# Nanobody substitutions against a cupin barrel protein

The target was a Cupin 2 conserved barrel domain-containing protein from Candidatus Manganitrophaceae.

Target sequence: MPLSIRRWEKPGEPAQKVALEKELKAQGYQPEFWVDKPGTAYTHRKYPSETVLWILRGEAKITLGADTDTLRDGDRITLPPNTHYSLQVLGDKSLLWLIALKKKKK

Starting nanobody, numbered sequentially along the chain: QVQLQESGGGLVQPGGSLRLSCIASGRTSSIISIGWFRQVPGKERTFVSGILTIDDDTYYVNSVKGRFTISRDRAKNTVYLQMNSLKPEDTAVYYCAAETRTSSEYYWGQGTQVTVSS

All structures and binding effects described here were predicted by computation, not measured in a laboratory.

## 1. I32G, Y59Q and S103K

This combination was predicted to be strongly deleterious. In the starting baseline, I32 (CDR1) lay against target K17 and F33, Y59 (CDR2) met target P14 and R57, and the backbone of S103 (CDR3) hydrogen-bonded to target K17. The variant could not be placed reliably, leaving the cause unresolved.

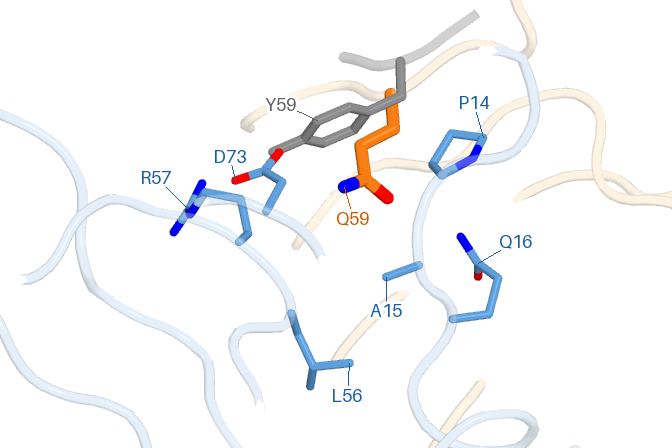
Y59Q near target P14 and R57, with the old side chain gray, the new one orange and target residues blue. The close-ups each come from a single predicted structure, whose polar contacts are dashed; the text follows the consensus of the predictions, so the two can differ.

## 2. E105D

The calculation heavily disfavored E105D. Either acid at this CDR3 position only grazed target V18, but neighboring S104 lost its hydrogen bonds to E21 and K25 on the target helix. The shorter side chain may have disturbed how the loop sat.

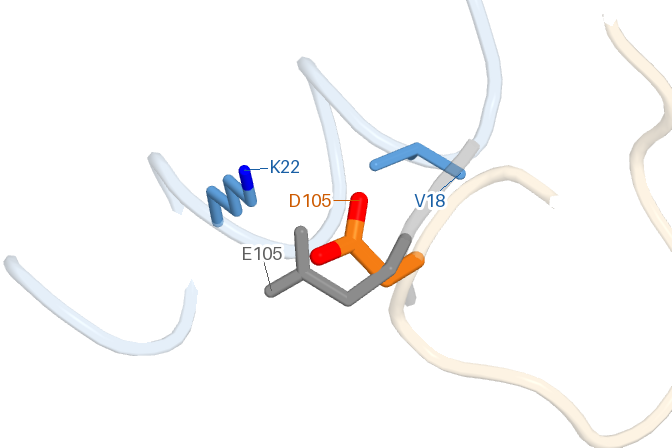
E105D beside target V18 and K22.

## 3. I32N and S104R

With I32N and S104R, the modelled interface deteriorated sharply, and no dependable pose emerged. Asparagine would bring a polar group to target F33, and arginine a bulky positive one near target K25. Either could have been responsible.

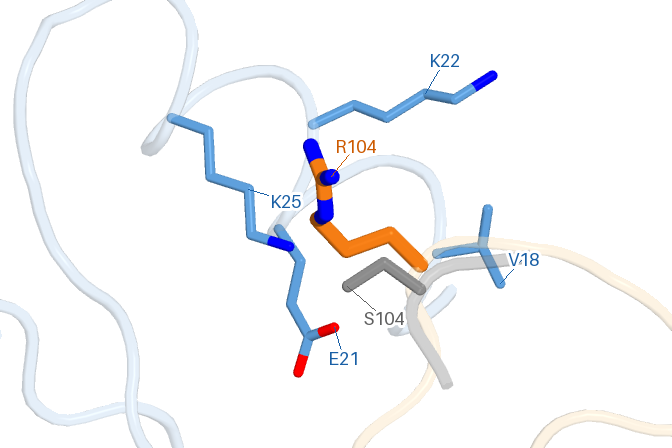
S104R, overlaid on the baseline pose, near target E21 and K25.

## 4. D55P and S104A

This pair was predicted to diminish binding greatly. In CDR2, proline rested against target K93, which aspartate had only brushed. Alanine, lacking a hydroxyl, gave up serine's hydrogen bonds to target E21 and K25, a plausible cost, though not an isolated one.

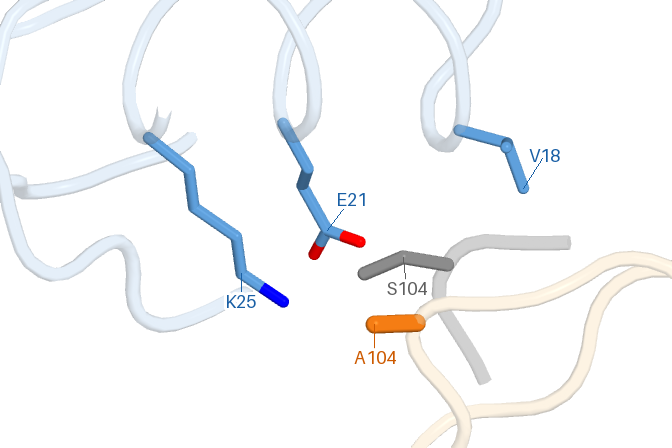
S104A facing target V18, E21 and K25.

## 5. Y59P

Y59P was predicted to be beneficial and became the baseline. Proline kept the contact with target P14 but gave up tyrosine's packing and hydrogen bond with target R57. Binder D55 now formed a salt bridge with that arginine, while binder L52 left target L96. Removing the large ring may have freed the arginine for a charged partner.

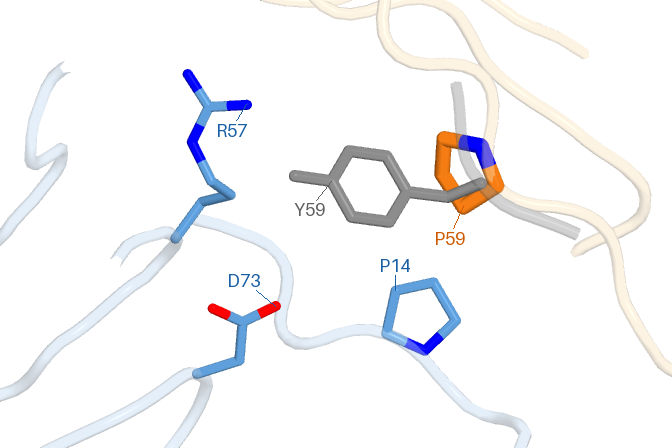
Y59P near target P14 and R57.

## 6. I31T and I32F

These CDR1 substitutions were predicted to be neutral, and the baseline stayed. Neither residue at 31 held a lasting contact. F32 reached beyond target K17 and F33 to L56 and L96, and framework N62 gained a backbone hydrogen bond with target G12. Possibly offsetting this, binder L52 lost target R57 and binder E99 lost target Q16.

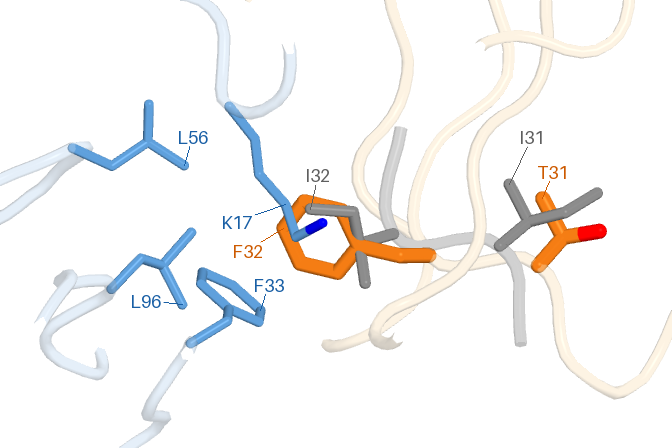
I32F and I31T, with target K17, F33, L56 and L96.

## 7. L52I and S103L

The calculation found this pair harmless but no better, so it was not kept. I52 in CDR2 retained target R57 and added L96. L103 preserved the hydrogen bond to target K17, as suits a bond made through the backbone. Binder E105 paired with target K22 and N62 bonded to target G12, while E99 slipped off target Q16.

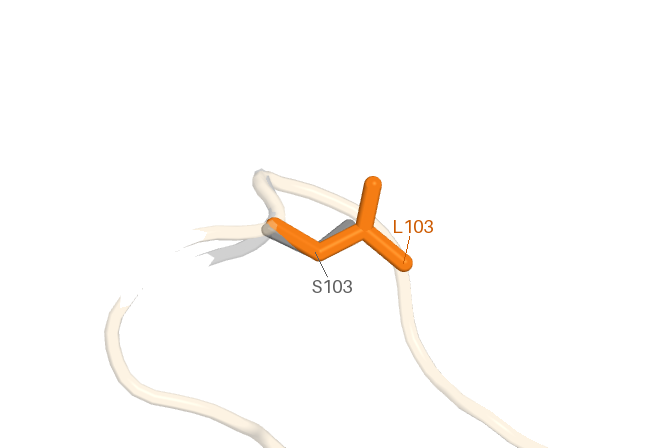
S103L, with no target residue close enough to be drawn.

## 8. E99H

E99H was predicted to be very harmful. The CDR3 glutamate had hydrogen-bonded to the backbone of target K17 and V18. Histidine still touched both but made neither bond, and binder S104 lost its bonds to target E21 and K25. A carboxylate probably suits the exposed backbone amides at the start of this helix, anchoring the loop.

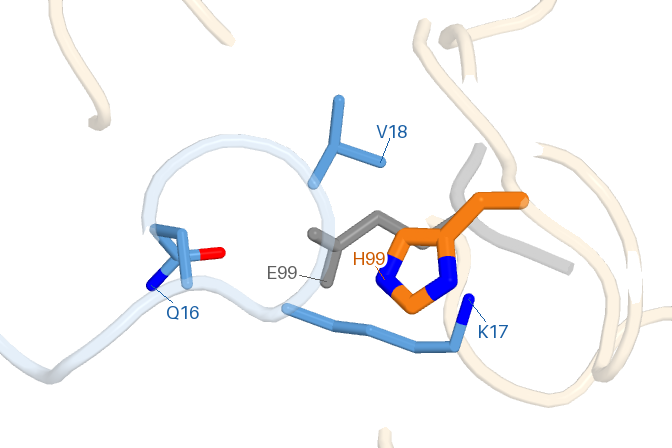
E99H against target Q16, K17 and V18.

## 9. I54W, E99Q and R101K

The calculation strongly disfavored this variant and gave it no trustworthy pose. It enlarged I54, a CDR2 residue skirting target V35 and L96, removed the charge from E99, and shortened R101, a CDR3 residue lying on target F33. Their effects could not be separated.

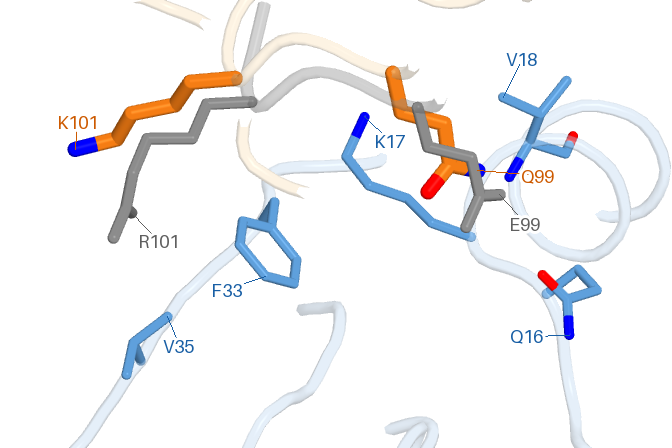
E99Q and R101K near target K17, V18 and F33.

## 10. P59Y and E105L

Together, P59Y and E105L were predicted to diminish binding. Tyrosine returned to target R57 and binder L52 to target L96, but the salt bridge from binder D55 disappeared, mirroring variant 5. L105 merely skimmed target V18, as glutamate had, so the reversion may explain much of the decline.

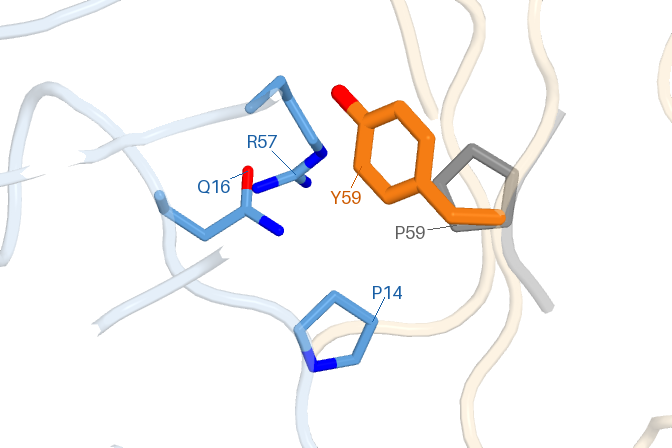
P59Y beside target P14, Q16 and R57.

## 11. L52I and R101L

The modelled interface deteriorated greatly with L52I and R101L. The contacts did not explain it: position 52 still met target R57, and 101 still met target F33. Because L52I had been tolerated in variant 7, suspicion fell on R101L, which was never tested alone.

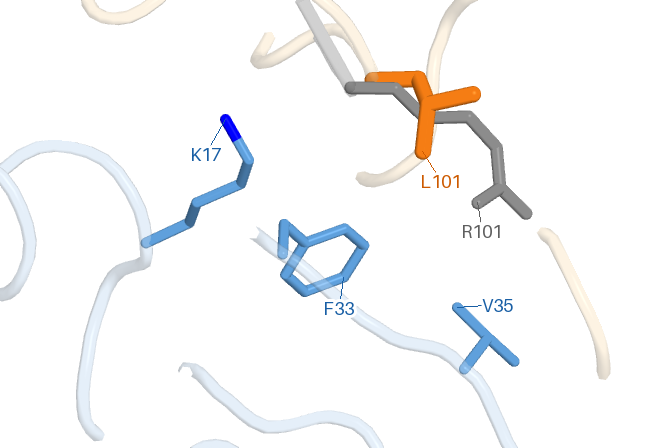
R101L near target K17, F33 and V35.

## 12. D57W and Y106R

This pair was predicted to be deleterious. In CDR2, tryptophan replaced a salt bridge to target R57 with packing against that residue and P14. In CDR3, R106 kept a hydrogen bond to target Q16 but abandoned tyrosine's contact with V18, and S104 lost its bond to target E21. The added packing apparently did not repay these losses.

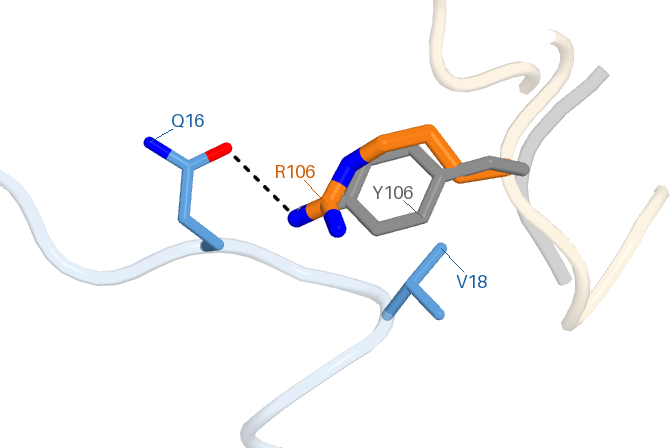
Y106R beside target Q16 and V18.

## 13. L52W, R101M and Y106R

These substitutions were disfavored by the calculation. W52 spread across target L56, R57 and L96, and M101 stayed on target F33 while adding a backbone bond to K17. As in variant 12, however, R106 left target V18 and binder S104 lost its bond to target E21, suggesting that Y106 helped seat CDR3.

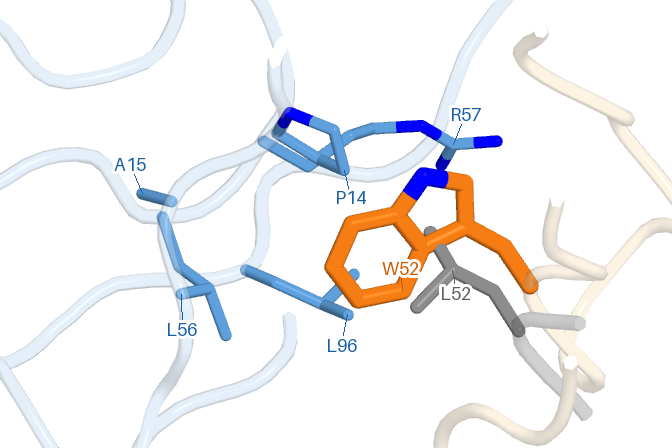
L52W among target P14, L56, R57 and L96.

## 14. S104T

S104T was predicted to be highly deleterious. Threonine retained a hydroxyl yet only brushed the target helix, without serine's hydrogen bonds to E21 and K25. Its extra methyl may have prevented the required geometry. A new salt bridge from binder E105 to target K22 did not compensate.

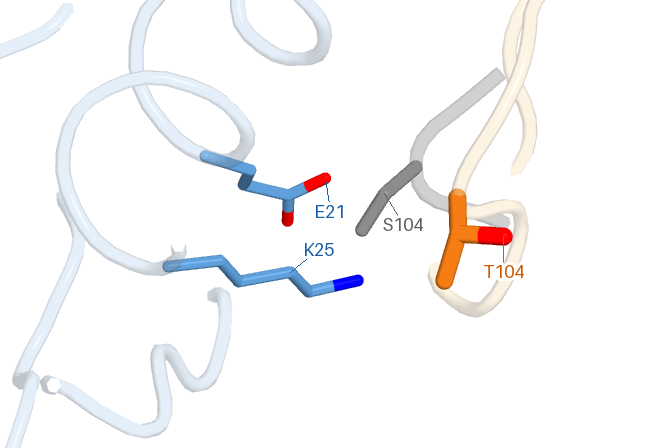
S104T facing target E21 and K25.

## 15. L52T, T100W and S104L

The calculation judged this combination severely harmful and found no credible pose. Leucine could not supply the side-chain hydrogen bonds of S104, and tryptophan added bulk where the T100 backbone had met target K17. The smaller residue at 52 might also have contributed.

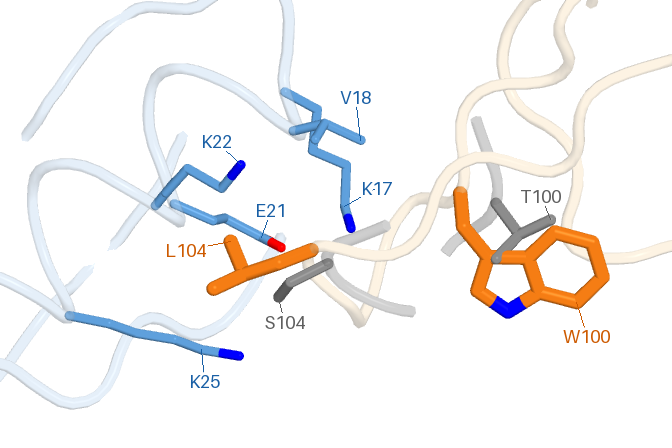
S104L and T100W, overlaid on the baseline pose, near target K17, E21 and K25.

## 16. R101Y, T102D and S103R

These CDR3 substitutions were predicted to boost binding and were carried forward together. Y101 covered target V35 as well as F33, plausibly because a flat ring suits these hydrophobic strand residues. Position 102 still had no persistent contact, R103 kept the backbone bond to target K17, and binder E105 gained a salt bridge with target K22. No single substitution could be credited.

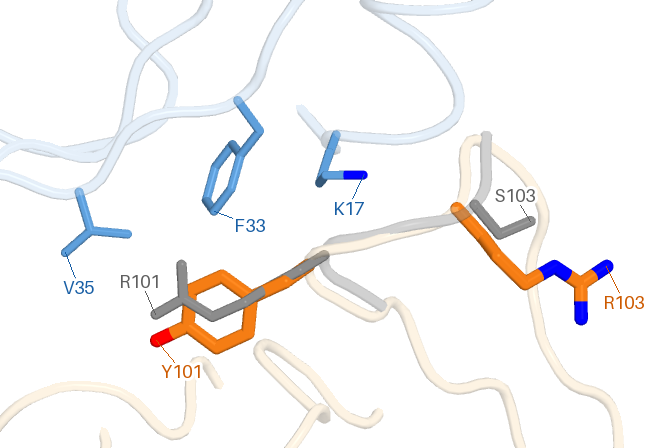
R101Y and S103R, with target K17, F33 and V35.

## 17. I32M, D55E and S104E

This variant was predicted to be neutral and was set aside. M32 added target L56, while E55 preserved the salt bridge to target R57 and the hydrogen bonds to S94. E104 exchanged serine's hydrogen bonds for a salt bridge with target K25, but sat near the like charge of E21. Attraction and repulsion may have roughly cancelled.

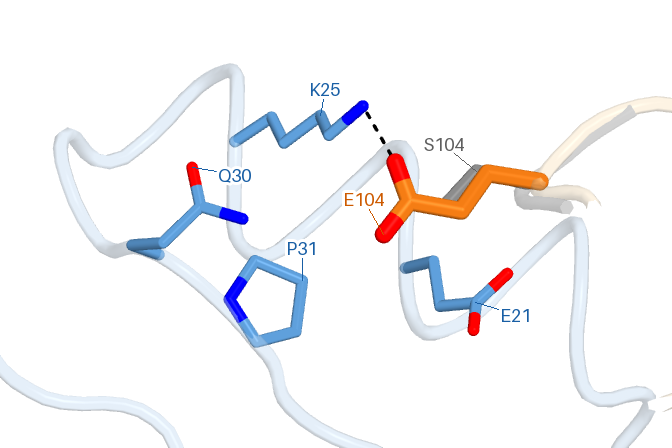
S104E near target E21 and K25.

## 18. I31T and I32F

On the current baseline, I31T and I32F were predicted to be helpful and were adopted. F32 again extended to target L56 and L96, with T31 making no stable contact. Binder D57 gained a salt bridge with target R57, P59 met target P14, and N62 bonded to target G12, although L52, I54 and D55 each lost some contact. The contrast with variant 6 suggested that the benefit depended on the new CDR3.

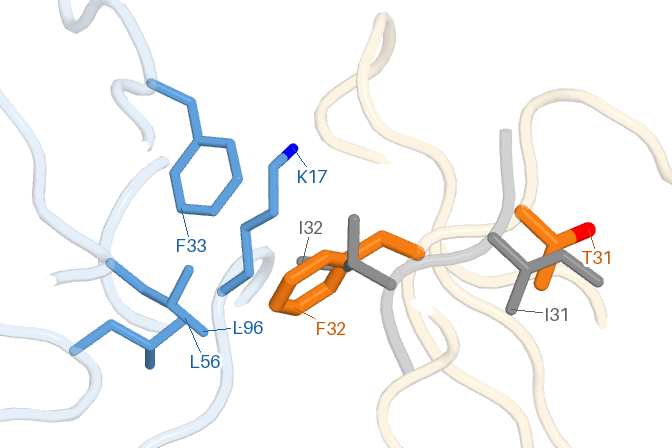
I32F and I31T beside target K17, F33, L56 and L96.

## 19. I54A, D55R and Y101Q

With these substitutions the modelled interface deteriorated drastically, leaving no reliable pose. R55 would set a positive charge against target R57, its former salt-bridge partner. Q101 removed the ring from target F33, and A54 shortened a peripheral side chain. Repulsion was a plausible but unproven cause.

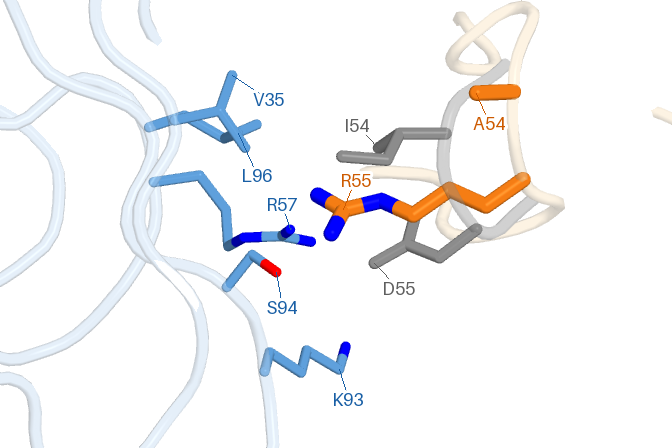
D55R and I54A, overlaid on the baseline pose, near target R57, K93, S94 and L96.

## The resulting design

Variant 18 was the best overall, carrying I31T, I32F, Y59P, R101Y, T102D and S103R. It had a confidently modelled interface and was predicted to be far better than the start.

Final sequence: QVQLQESGGGLVQPGGSLRLSCIASGRTSSTFSIGWFRQVPGKERTFVSGILTIDDDTPYVNSVKGRFTISRDRAKNTVYLQMNSLKPEDTAVYYCAAETYDRSEYYWGQGTQVTVSS

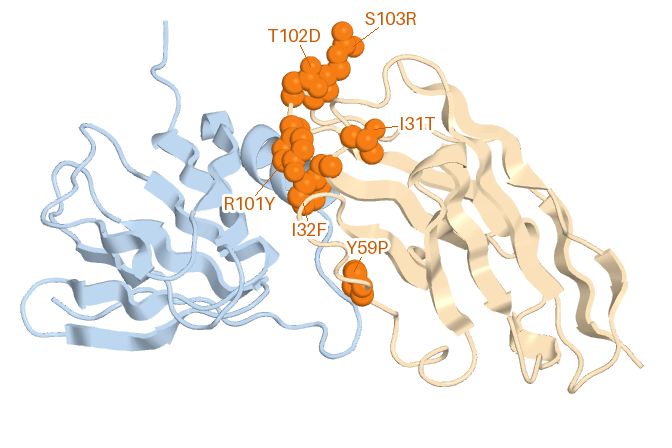
The final complex, with the target pale blue, the binder pale orange and the side chains that differ from the start as orange spheres.

## What the predictions favored

At the target helix, the predictions favored binder E99 against the backbone of K17 and V18, serine at 104 between E21 and K25, and tyrosine at 106 on V18. Binder positions 100, 101 and 103 held target K17 through their backbones, and 103 accepted varied side chains.

On the target strands, aromatic residues at binder 32 and 101 were favored together over the patch around F33, L56 and L96. Acids at binder 55 and 57 suited target R57 and K93, with compact P59 on target P14. Framework F47 and N62 met the target loop spanning G12 to Q16.

The clearest substitutions to avoid were E99H, S104T and E105D, each predicted to be very harmful alone. Evidence from combinations also argued against nonpolar residues or arginine at 104, arginine at 55 or 106, and leucine at 101. Extra packing was generally not favored when it came with the loss of hydrogen bonds to the helix.